Mutational study of a nanobody against a UBX domain-containing protein

The site on this vertebrate UBX domain-containing protein posed a problem of mixed chemistry. Its strands and neighbouring loops presented aromatic rings, which favour burial, alongside arginines and glutamates, which are costly to strip of water without a polar partner. All complexes here were computer models, and every binding outcome was a prediction drawn from them rather than a measurement.

Target sequence: SQRDAQEKEIAEQAKREQLKQEKQQEKEALMASLAESLPPEPAAEGAEAPVTRLRVRTPQGEFLERRFLVSQPLRALITFVASRGFAQRDFKLLTTFPRRDLSVLDPDKSFEELKLFPQETLFLEARN

Starting nanobody sequence: QVQLQESGGGLVQAGGSLRLSCAASGRTGSILATGWFRQAPGKEREFVTAITDGGDTTNYADSVKGRFTISRDNAKNTAYLQMNSLKPEDTAVYYCAGAFLLSDGEFSLKEYWGQGTQVTVSS

Predicted complex (target, then binder):
Amino acid sequence: SQRDAQEKEIAEQAKREQLKQEKQQEKEALMASLAESLPPEPAAEGAEAPVTRLRVRTPQGEFLERRFLVSQPLRALITFVASRGFAQRDFKLLTTFPRRDLSVLDPDKSFEELKLFPQETLFLEARN
Amino acid sequence: QVQLQESGGGLVQAGGSLRLSCAASGRTGSILATGWFRQAPGKEREFVTAITDGGDTTNYADSVKGRFTISRDNAKNTAYLQMNSLKPEDTAVYYCAGAFLLSDGEFSLKEYWGQGTQVTVSS
């Protein structure tokens, strides 16, 4: 009957909305967990250890910026951008002049070893 | 294709100033960053500085800090390198390079280079 078809369509839409909400909640929880795992951000001035300021341009043209100790690993930057919604599975993280894809490097190498100091601007590129 | 054209080079006395321009033209995407490099005779090309499409400067080479300033004019799609307090050691061919995001399908970042402009600083 027409009423049975309408009830089935409503139920299917409700299920799709529930799954969408569950996926969004899972993403938000992961982002929050990643943000909590970051080391403390060093002071802009007067830090007792060398600092780098890293700035990441999103595809939308906004910048994500954070300071790190140069001794900290690349993984800290990867975690930072992921906590802002740019997961490594979905985005490459690039330098320019020369172009380097940081996503394929050993994430345990320090910013000092990778020559990402005293400041650097990086670019996110969506993976297809 | 994207084309980059440098201008503003020339001969100048030590202590003088020059302003280099890098004009971008072409039919692809937006320029995301413009960089300046230089190469003195018999030496490797070295990075001087770069500026993003948001106007943020990344770094200056130590040898030019406090003397050179990069800027851009978005309306003219042009980046500038203001070079003050020039020294004979600044003599080089100056190259501009642009990083572009291609809008057509891949969204891949590409780098393009100009032909260079000579700067000669006499003592």

Residues were numbered sequentially along each chain, without an antibody numbering scheme. All mutations were in the nanobody, and each mutant was built on and compared with the reference, the best design up to that point.

1. The first mutant carried methionine in place of Ala33, a CDR1 residue that lay against the target's Phe97. Its predicted grip on the target was no tighter or looser than before. No reliable pose emerged, so the fit of the longer side chain remained unknown, and the starting design stayed the reference.

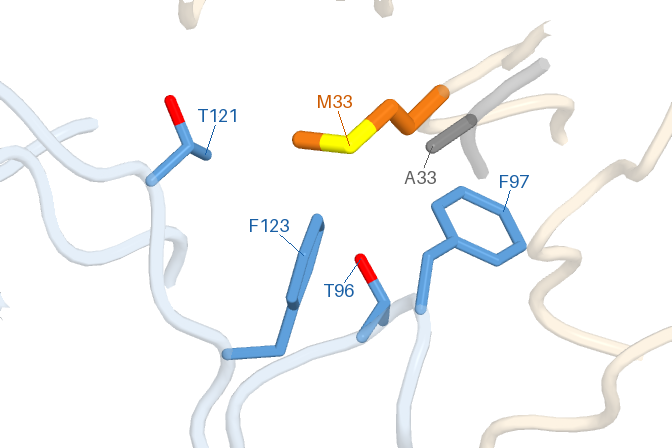
Methionine in place of Ala33 near target Thr96, Phe97, Thr121 and Phe123, with the old side chain gray, the new one orange and target residues blue. These views use one predicted model apiece and draw its polar contacts as dashes; only those that persist from model to model count as bonds in the text.

2. Serine was put in place of Thr34, asparagine in place of Asp53 and arginine in place of Glu111. Thr34 had grazed the target's Phe97, Asp53 had formed a salt bridge with target Arg57, and Glu111 had rested on Phe97 and hydrogen-bonded to its backbone. Our model estimated that these mutations diminished binding, and they were dropped. The pose was uncertain. Removing acidic groups from an interface rich in arginine may have been costly, but no mutation could be blamed individually.

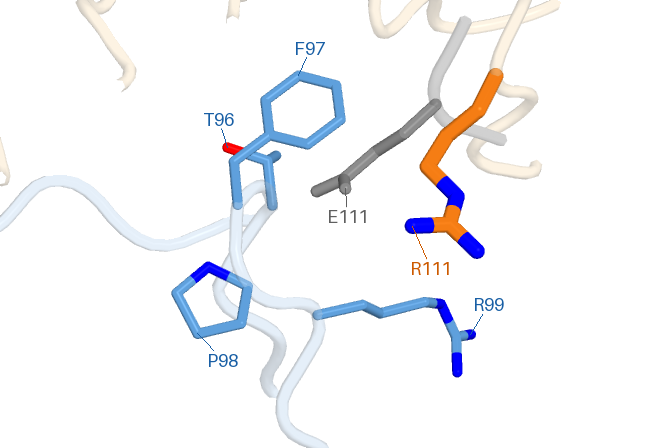
Arginine in place of Glu111, with target Thr96, Phe97, Pro98 and Arg99.

3. Leucine was tried in place of Asn59, a CDR2 residue hydrogen-bonded to the target's Gln119. Given this mutation, predicted binding dropped, and asparagine was retained. The mutant could not be placed with confidence, but a hydrocarbon side chain cannot make that bond and plausibly suited the polar surroundings less well.

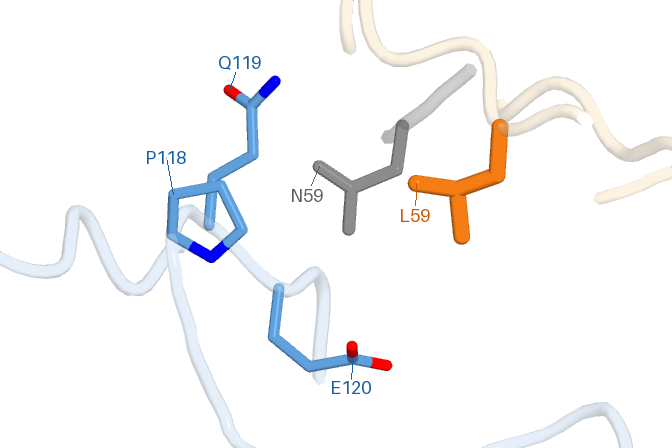
Leucine in place of Asn59, with target Pro118, Gln119 and Glu120.

4. Arginine was introduced in place of Asp56, Glu106 and Ser108. Asp56 had formed a salt bridge with the target's Arg55, while Glu106 and Ser108 had only brushed target Asn128 and Glu125, respectively. As a result, affinity was gained in the prediction, and this mutant became the reference. The new arginines made only glancing contacts. The nanobody's Asp53, however, exchanged target Arg57 for Arg55 and met Phe63, while its Thr57 hydrogen-bonded to target Thr121; its Leu109 left target Thr96 and Phe123. The gain may have come from this rearrangement of CDR2 or from positive charge near target Glu125.

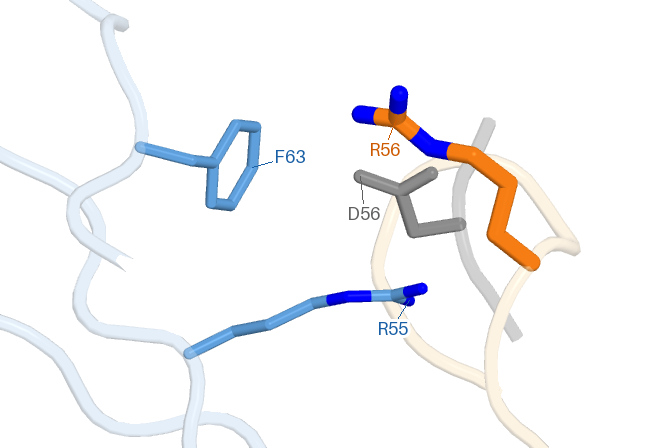
Arginine in place of Asp56, with target Arg55 and Phe63.

5. Valine went in place of Thr34, at the edge of the target's Phe97, and tyrosine in place of Phe107, which lay on target Pro59. When these were introduced into the reference, modelled binding was left essentially unchanged, and neither was kept. Val34 remained peripheral. Tyr107 left Pro59 and barely reached target Glu125, against which the nanobody's Arg108 now settled, so small losses and gains may have cancelled.

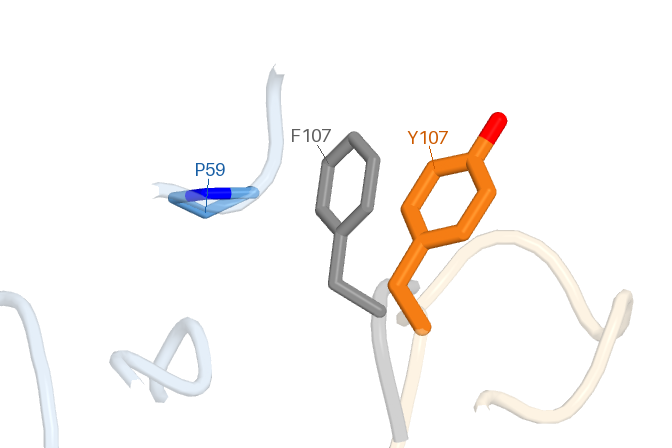
Tyrosine in place of Phe107, with target Pro59.

6. Glutamine was placed at the position of Asp53, which paired with the target's Arg55 and contacted Phe63 and Thr121. This mutant's grip was predicted to be looser than before, and the reference stood. Although no dependable pose was obtained, loss of the negative charge was a likely cause, consistent with the decline in mutant 2, which also neutralised this residue.

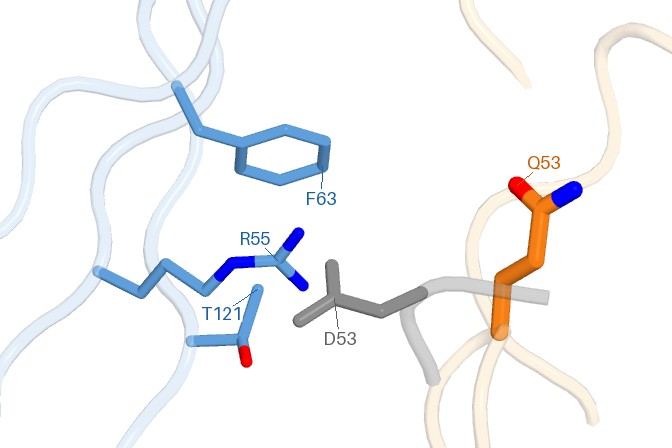
Glutamine in place of Asp53, with target Arg55, Phe63 and Thr121.

7. This mutant had valine in place of Thr57, isoleucine in place of Thr58 and serine in place of Arg108. Thr57 had hydrogen-bonded to the target's Thr121 and leaned on Gln119, whereas Thr58 and Arg108 had only skimmed target Gln119 and Glu125, respectively. Our model estimated that the set diminished binding, and it was discarded. Its pose was unresolved. Valine resembles threonine in shape but lacks the hydroxyl, so a lost hydrogen bond was one candidate explanation among the three changes.

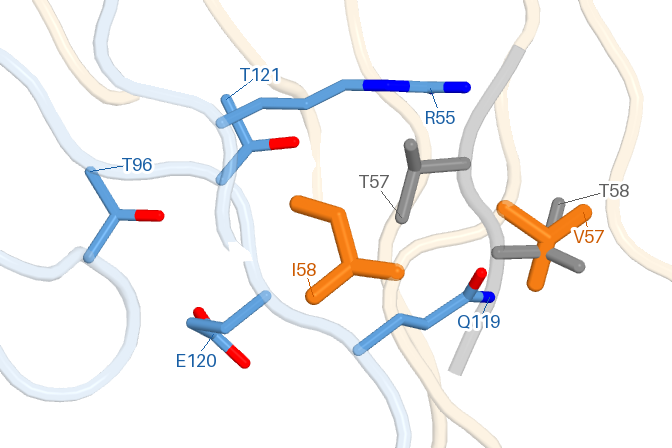
Valine and isoleucine in place of Thr57 and Thr58, overlaid on the earlier pose beside target Arg55, Gln119, Glu120 and Thr121.

8. Isoleucine was tested in place of Leu32, which rested on the target's Arg57 and Phe123, together with tyrosine in place of Asn59, now only lightly touching target Glu120. Given these mutations, computed binding dropped sharply, and both were abandoned. No trustworthy pose was found. Branching close to the backbone at position 32, or a bulky ring at position 59, could have disturbed the fit.

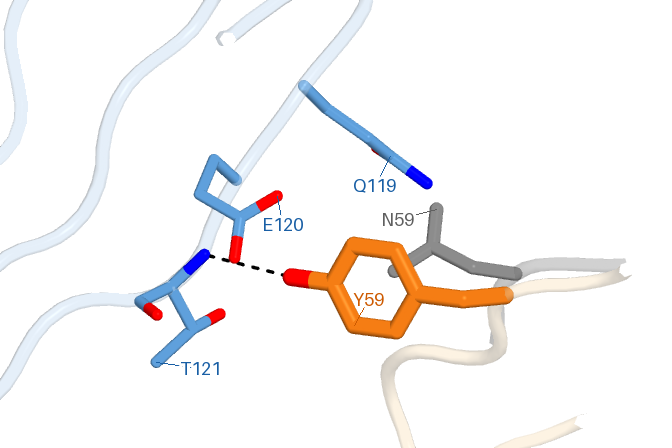
Tyrosine in place of Asn59, with target Gln119, Glu120 and Thr121.

9. Arginine was put in place of Gly35, which just reached the target's Phe97. As a result, much of the predicted affinity was lost, and glycine was kept. The complex could not be modelled confidently, but a long, charged side chain probably crowded the space that received the target's ring.

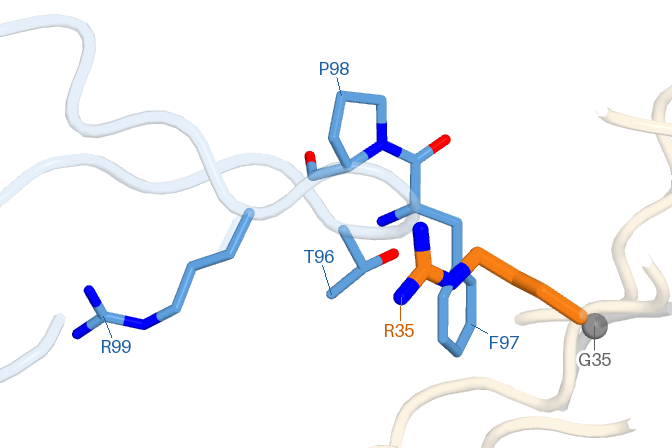
Arginine in place of Gly35, overlaid on the earlier pose beside target Thr96, Phe97, Pro98 and Arg99.

10. Glutamine was used in place of Thr52, and tyrosine in place of both Arg56 and Phe107. Thr52 and Arg56 had grazed the target's Thr121 and Arg55, respectively, and Phe107 had lain on target Pro59. When these entered the reference, predicted binding was left essentially unchanged, so they were not carried forward. Gln52 hydrogen-bonded to target Thr96, Tyr56 hydrogen-bonded to target Arg53 and Glu65, and Tyr107 stayed on Pro59. The added bonds did not explain the level outcome, although they may merely have replaced bonds to water.

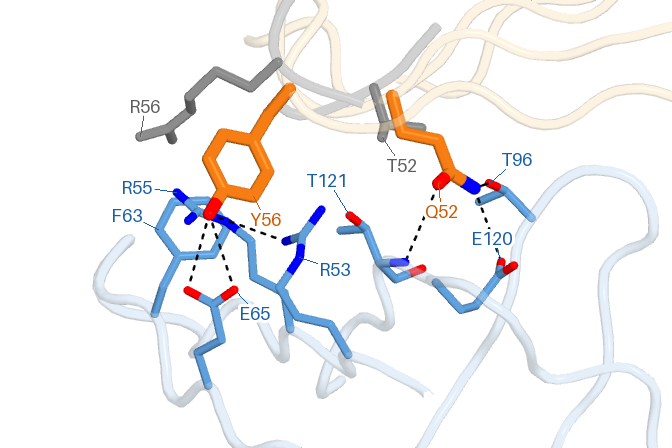
Tyrosine in place of Arg56 and glutamine in place of Thr52, with target Arg53, Arg55, Glu65, Thr96 and Thr121.

11. In CDR3, valine went in place of Phe107, which contacted the target's Pro59, and histidine in place of Leu109, which met target Leu94 and made a backbone hydrogen bond to Glu125. The mutant's modelled grip was tighter than before, and it became the reference. The pose shifted, with Val107 taking over the Leu94 contact and the bond to Glu125, while His109 lay against target Thr96 and hydrogen-bonded to Arg99. The nanobody's Gly105 paired backbones with target Ala126, and its Asp53 regained target Arg57, although its Thr57 lost target Thr121. Together, the smaller and the more polar residue apparently seated CDR3 better along the strand.

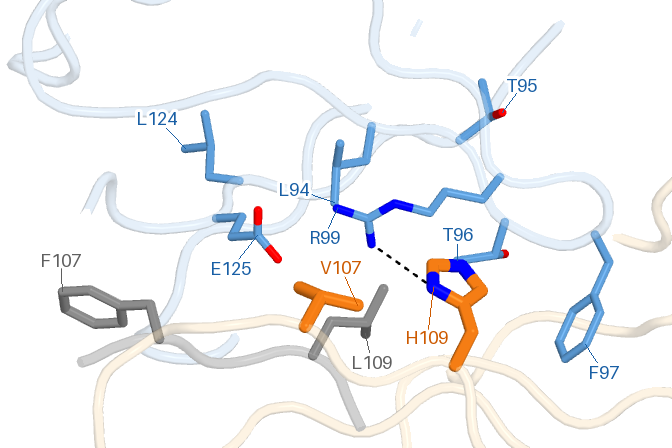
Histidine in place of Leu109 and valine in place of Phe107, with the old binder overlaid on the new pose beside target Leu94, Thr96, Arg99 and Glu125.

12. Methionine was tried in place of Thr58, which now skirted the target's Thr96 and Phe97. Our model estimated that this greatly diminished binding, and threonine remained. No credible pose resulted, and such slight contacts did not explain so large a loss. Threonine may have supported the local shape of the nanobody.

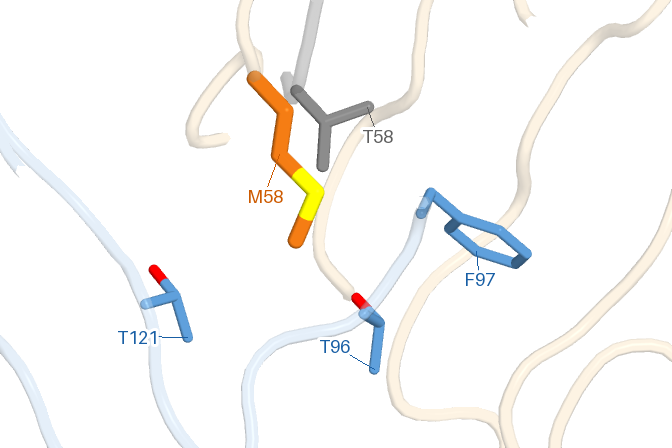
Methionine in place of Thr58, with target Thr96, Phe97 and Thr121.

13. Aspartate was introduced in place of Gly54, a CDR2 residue in glancing contact with the target's Arg55 and Phe63. Given this mutation, predicted binding rose, and the mutant became the reference. Asp54 formed a salt bridge with Arg55, lay against Phe63 and hydrogen-bonded to target Thr121. The nanobody's Arg56, Thr57 and Asn59 also gained hydrogen bonds, to target Gln119, Thr121 and Phe97, respectively. A short acidic side chain appeared to complement the target's arginine and help seat the loop.

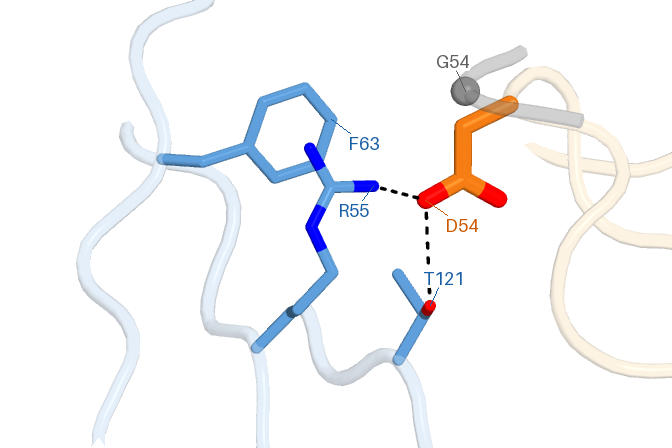
Aspartate in place of Gly54, with target Arg55, Phe63 and Thr121.

14. Glutamate was put in place of Val107, which contacted the target's Leu94 and Glu125 and made backbone hydrogen bonds to Arg99 and Glu125. As a result, computed affinity was lost by a wide margin, and valine stayed. In a shifted pose, Glu107 moved to target Pro59, Gln60 and Ala126, and the nanobody's Asp54 lost its bond to target Thr121. A carboxylate was probably ill suited to a position between a leucine and another glutamate.

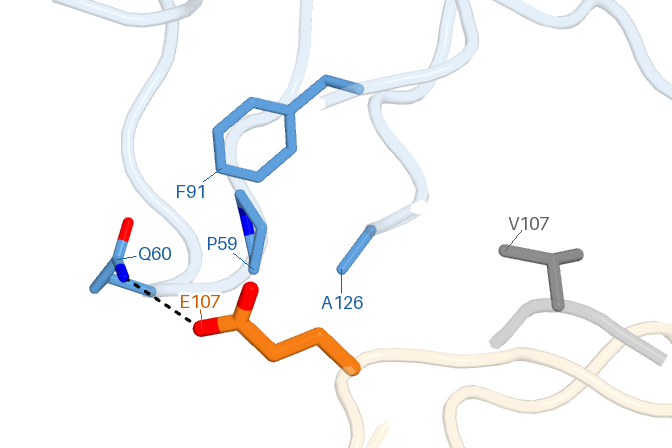
Glutamate in place of Val107, with the old binder overlaid on the new pose beside target Pro59, Gln60, Phe91 and Ala126.

15. In CDR1, valine went in place of Leu32, which lay on the target's Arg57 and Phe123, and leucine in place of Ala33, which touched target Thr96 and Phe97. When these were introduced, predicted binding was greatly weakened, and neither was retained. Val32 kept the same partners, while Leu33 exchanged Thr96 for Phe123, and CDR2 rearranged its contacts, losing the bond from Asp54 to target Thr121. Since methionine had been tolerated at position 33, size alone there was an unlikely explanation. As in mutant 8, a β-branched residue at position 32 was a possible cause, though never isolated.

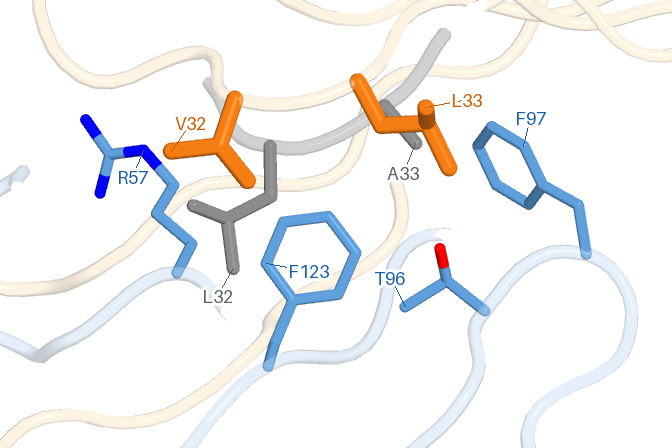
Leucine in place of Ala33 and valine in place of Leu32, with target Arg57, Thr96, Phe97 and Phe123.

16. This mutant carried methionine in place of Ala97, leucine in place of Arg106 and tyrosine in place of His109. Ala97 had touched the target's Phe97, Arg106 had rested on target Glu125 and Asn128, and His109 had nestled against target Thr96, Phe97 and Arg99, hydrogen-bonding to the Thr96 backbone. The predicted grip was far looser than before, and the reference was unchanged. With no reliable pose, crowding around target Phe97 and loss of charge near Glu125 were both plausible.

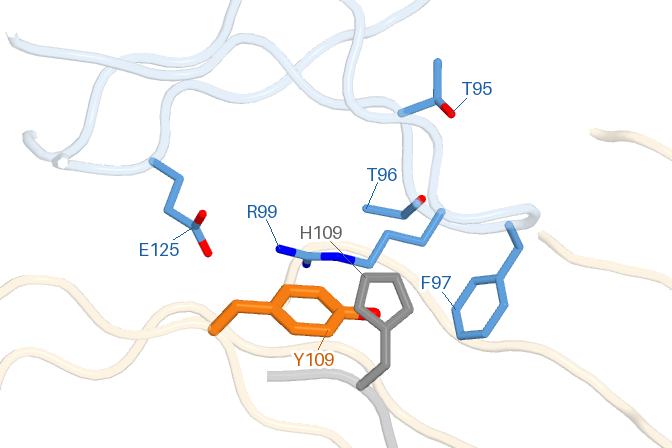
Tyrosine in place of His109, overlaid on the earlier pose beside target Thr96, Phe97, Arg99 and Glu125.

17. Leucine was tested in place of Ala99, a CDR3 residue lying against the target's Thr96 and Phe97. Our model estimated that it boosted binding, and it was adopted. Leu99 kept both contacts and also reached target Arg99. The pose shifted, bringing the nanobody's framework Phe47 onto target Pro98 and its Val107 onto target Pro59 and Ala126. CDR2 lost some contacts, including the bond from Asp54 to target Thr121, but fuller nonpolar coverage of the target loop presumably outweighed this.

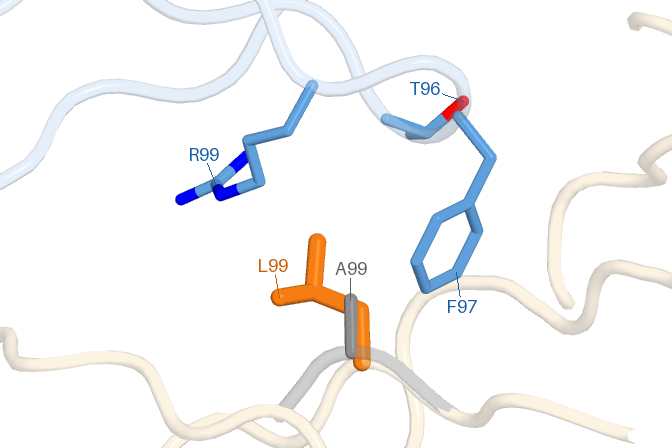
Leucine in place of Ala99, with target Thr96, Phe97 and Arg99.

Mutant 17 was the best design overall, carrying Asp54, Arg56, Leu99, Arg106, Val107, Arg108 and His109. It was predicted to bind far better than the starting nanobody, although its modelled interface was only moderately certain.

Final sequence: QVQLQESGGGLVQAGGSLRLSCAASGRTGSILATGWFRQAPGKEREFVTAITDDGRTTNYADSVKGRFTISRDNAKNTAYLQMNSLKPEDTAVYYCAGLFLLSDGRVRHKEYWGQGTQVTVSS

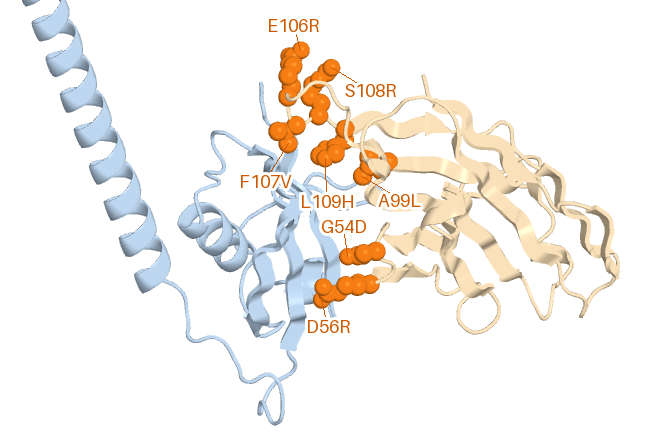
The final complex, with the target pale blue, the binder pale orange and side chains differing from the start as orange spheres.

The predictions favoured, at the centre of the interface, a nonpolar pocket for the target's Phe97. The nanobody formed it from small residues (Ala33, Ala50 and Ala97), framework aromatics (Phe37 and Phe47) and Leu99, with Glu111 pairing with target Arg99 at the rim. Beside it, the nanobody's Leu32 covered target Arg57 and Phe123. In CDR2, the models favoured aspartate at position 54 facing target Arg55, retention of Asp53, and a hydroxyl at position 57 for target Thr121, while Arg56 reached target Glu65 despite nearby like charges. In CDR3, they favoured the combination of a compact, uncharged Val107, whose backbone paired with target Ala126, and a polar His109, bonded to target Glu125.

The changes to avoid, on these predictions, were arginine at nanobody position 35, glutamine at 53, methionine at 58, leucine at 59 and glutamate at 107. β-Branched residues at 32 were also suspect, though tested only in combination. Added bulk paid off at position 99 but not generally, and extra hydrogen bonds alone did not ensure stronger predicted binding.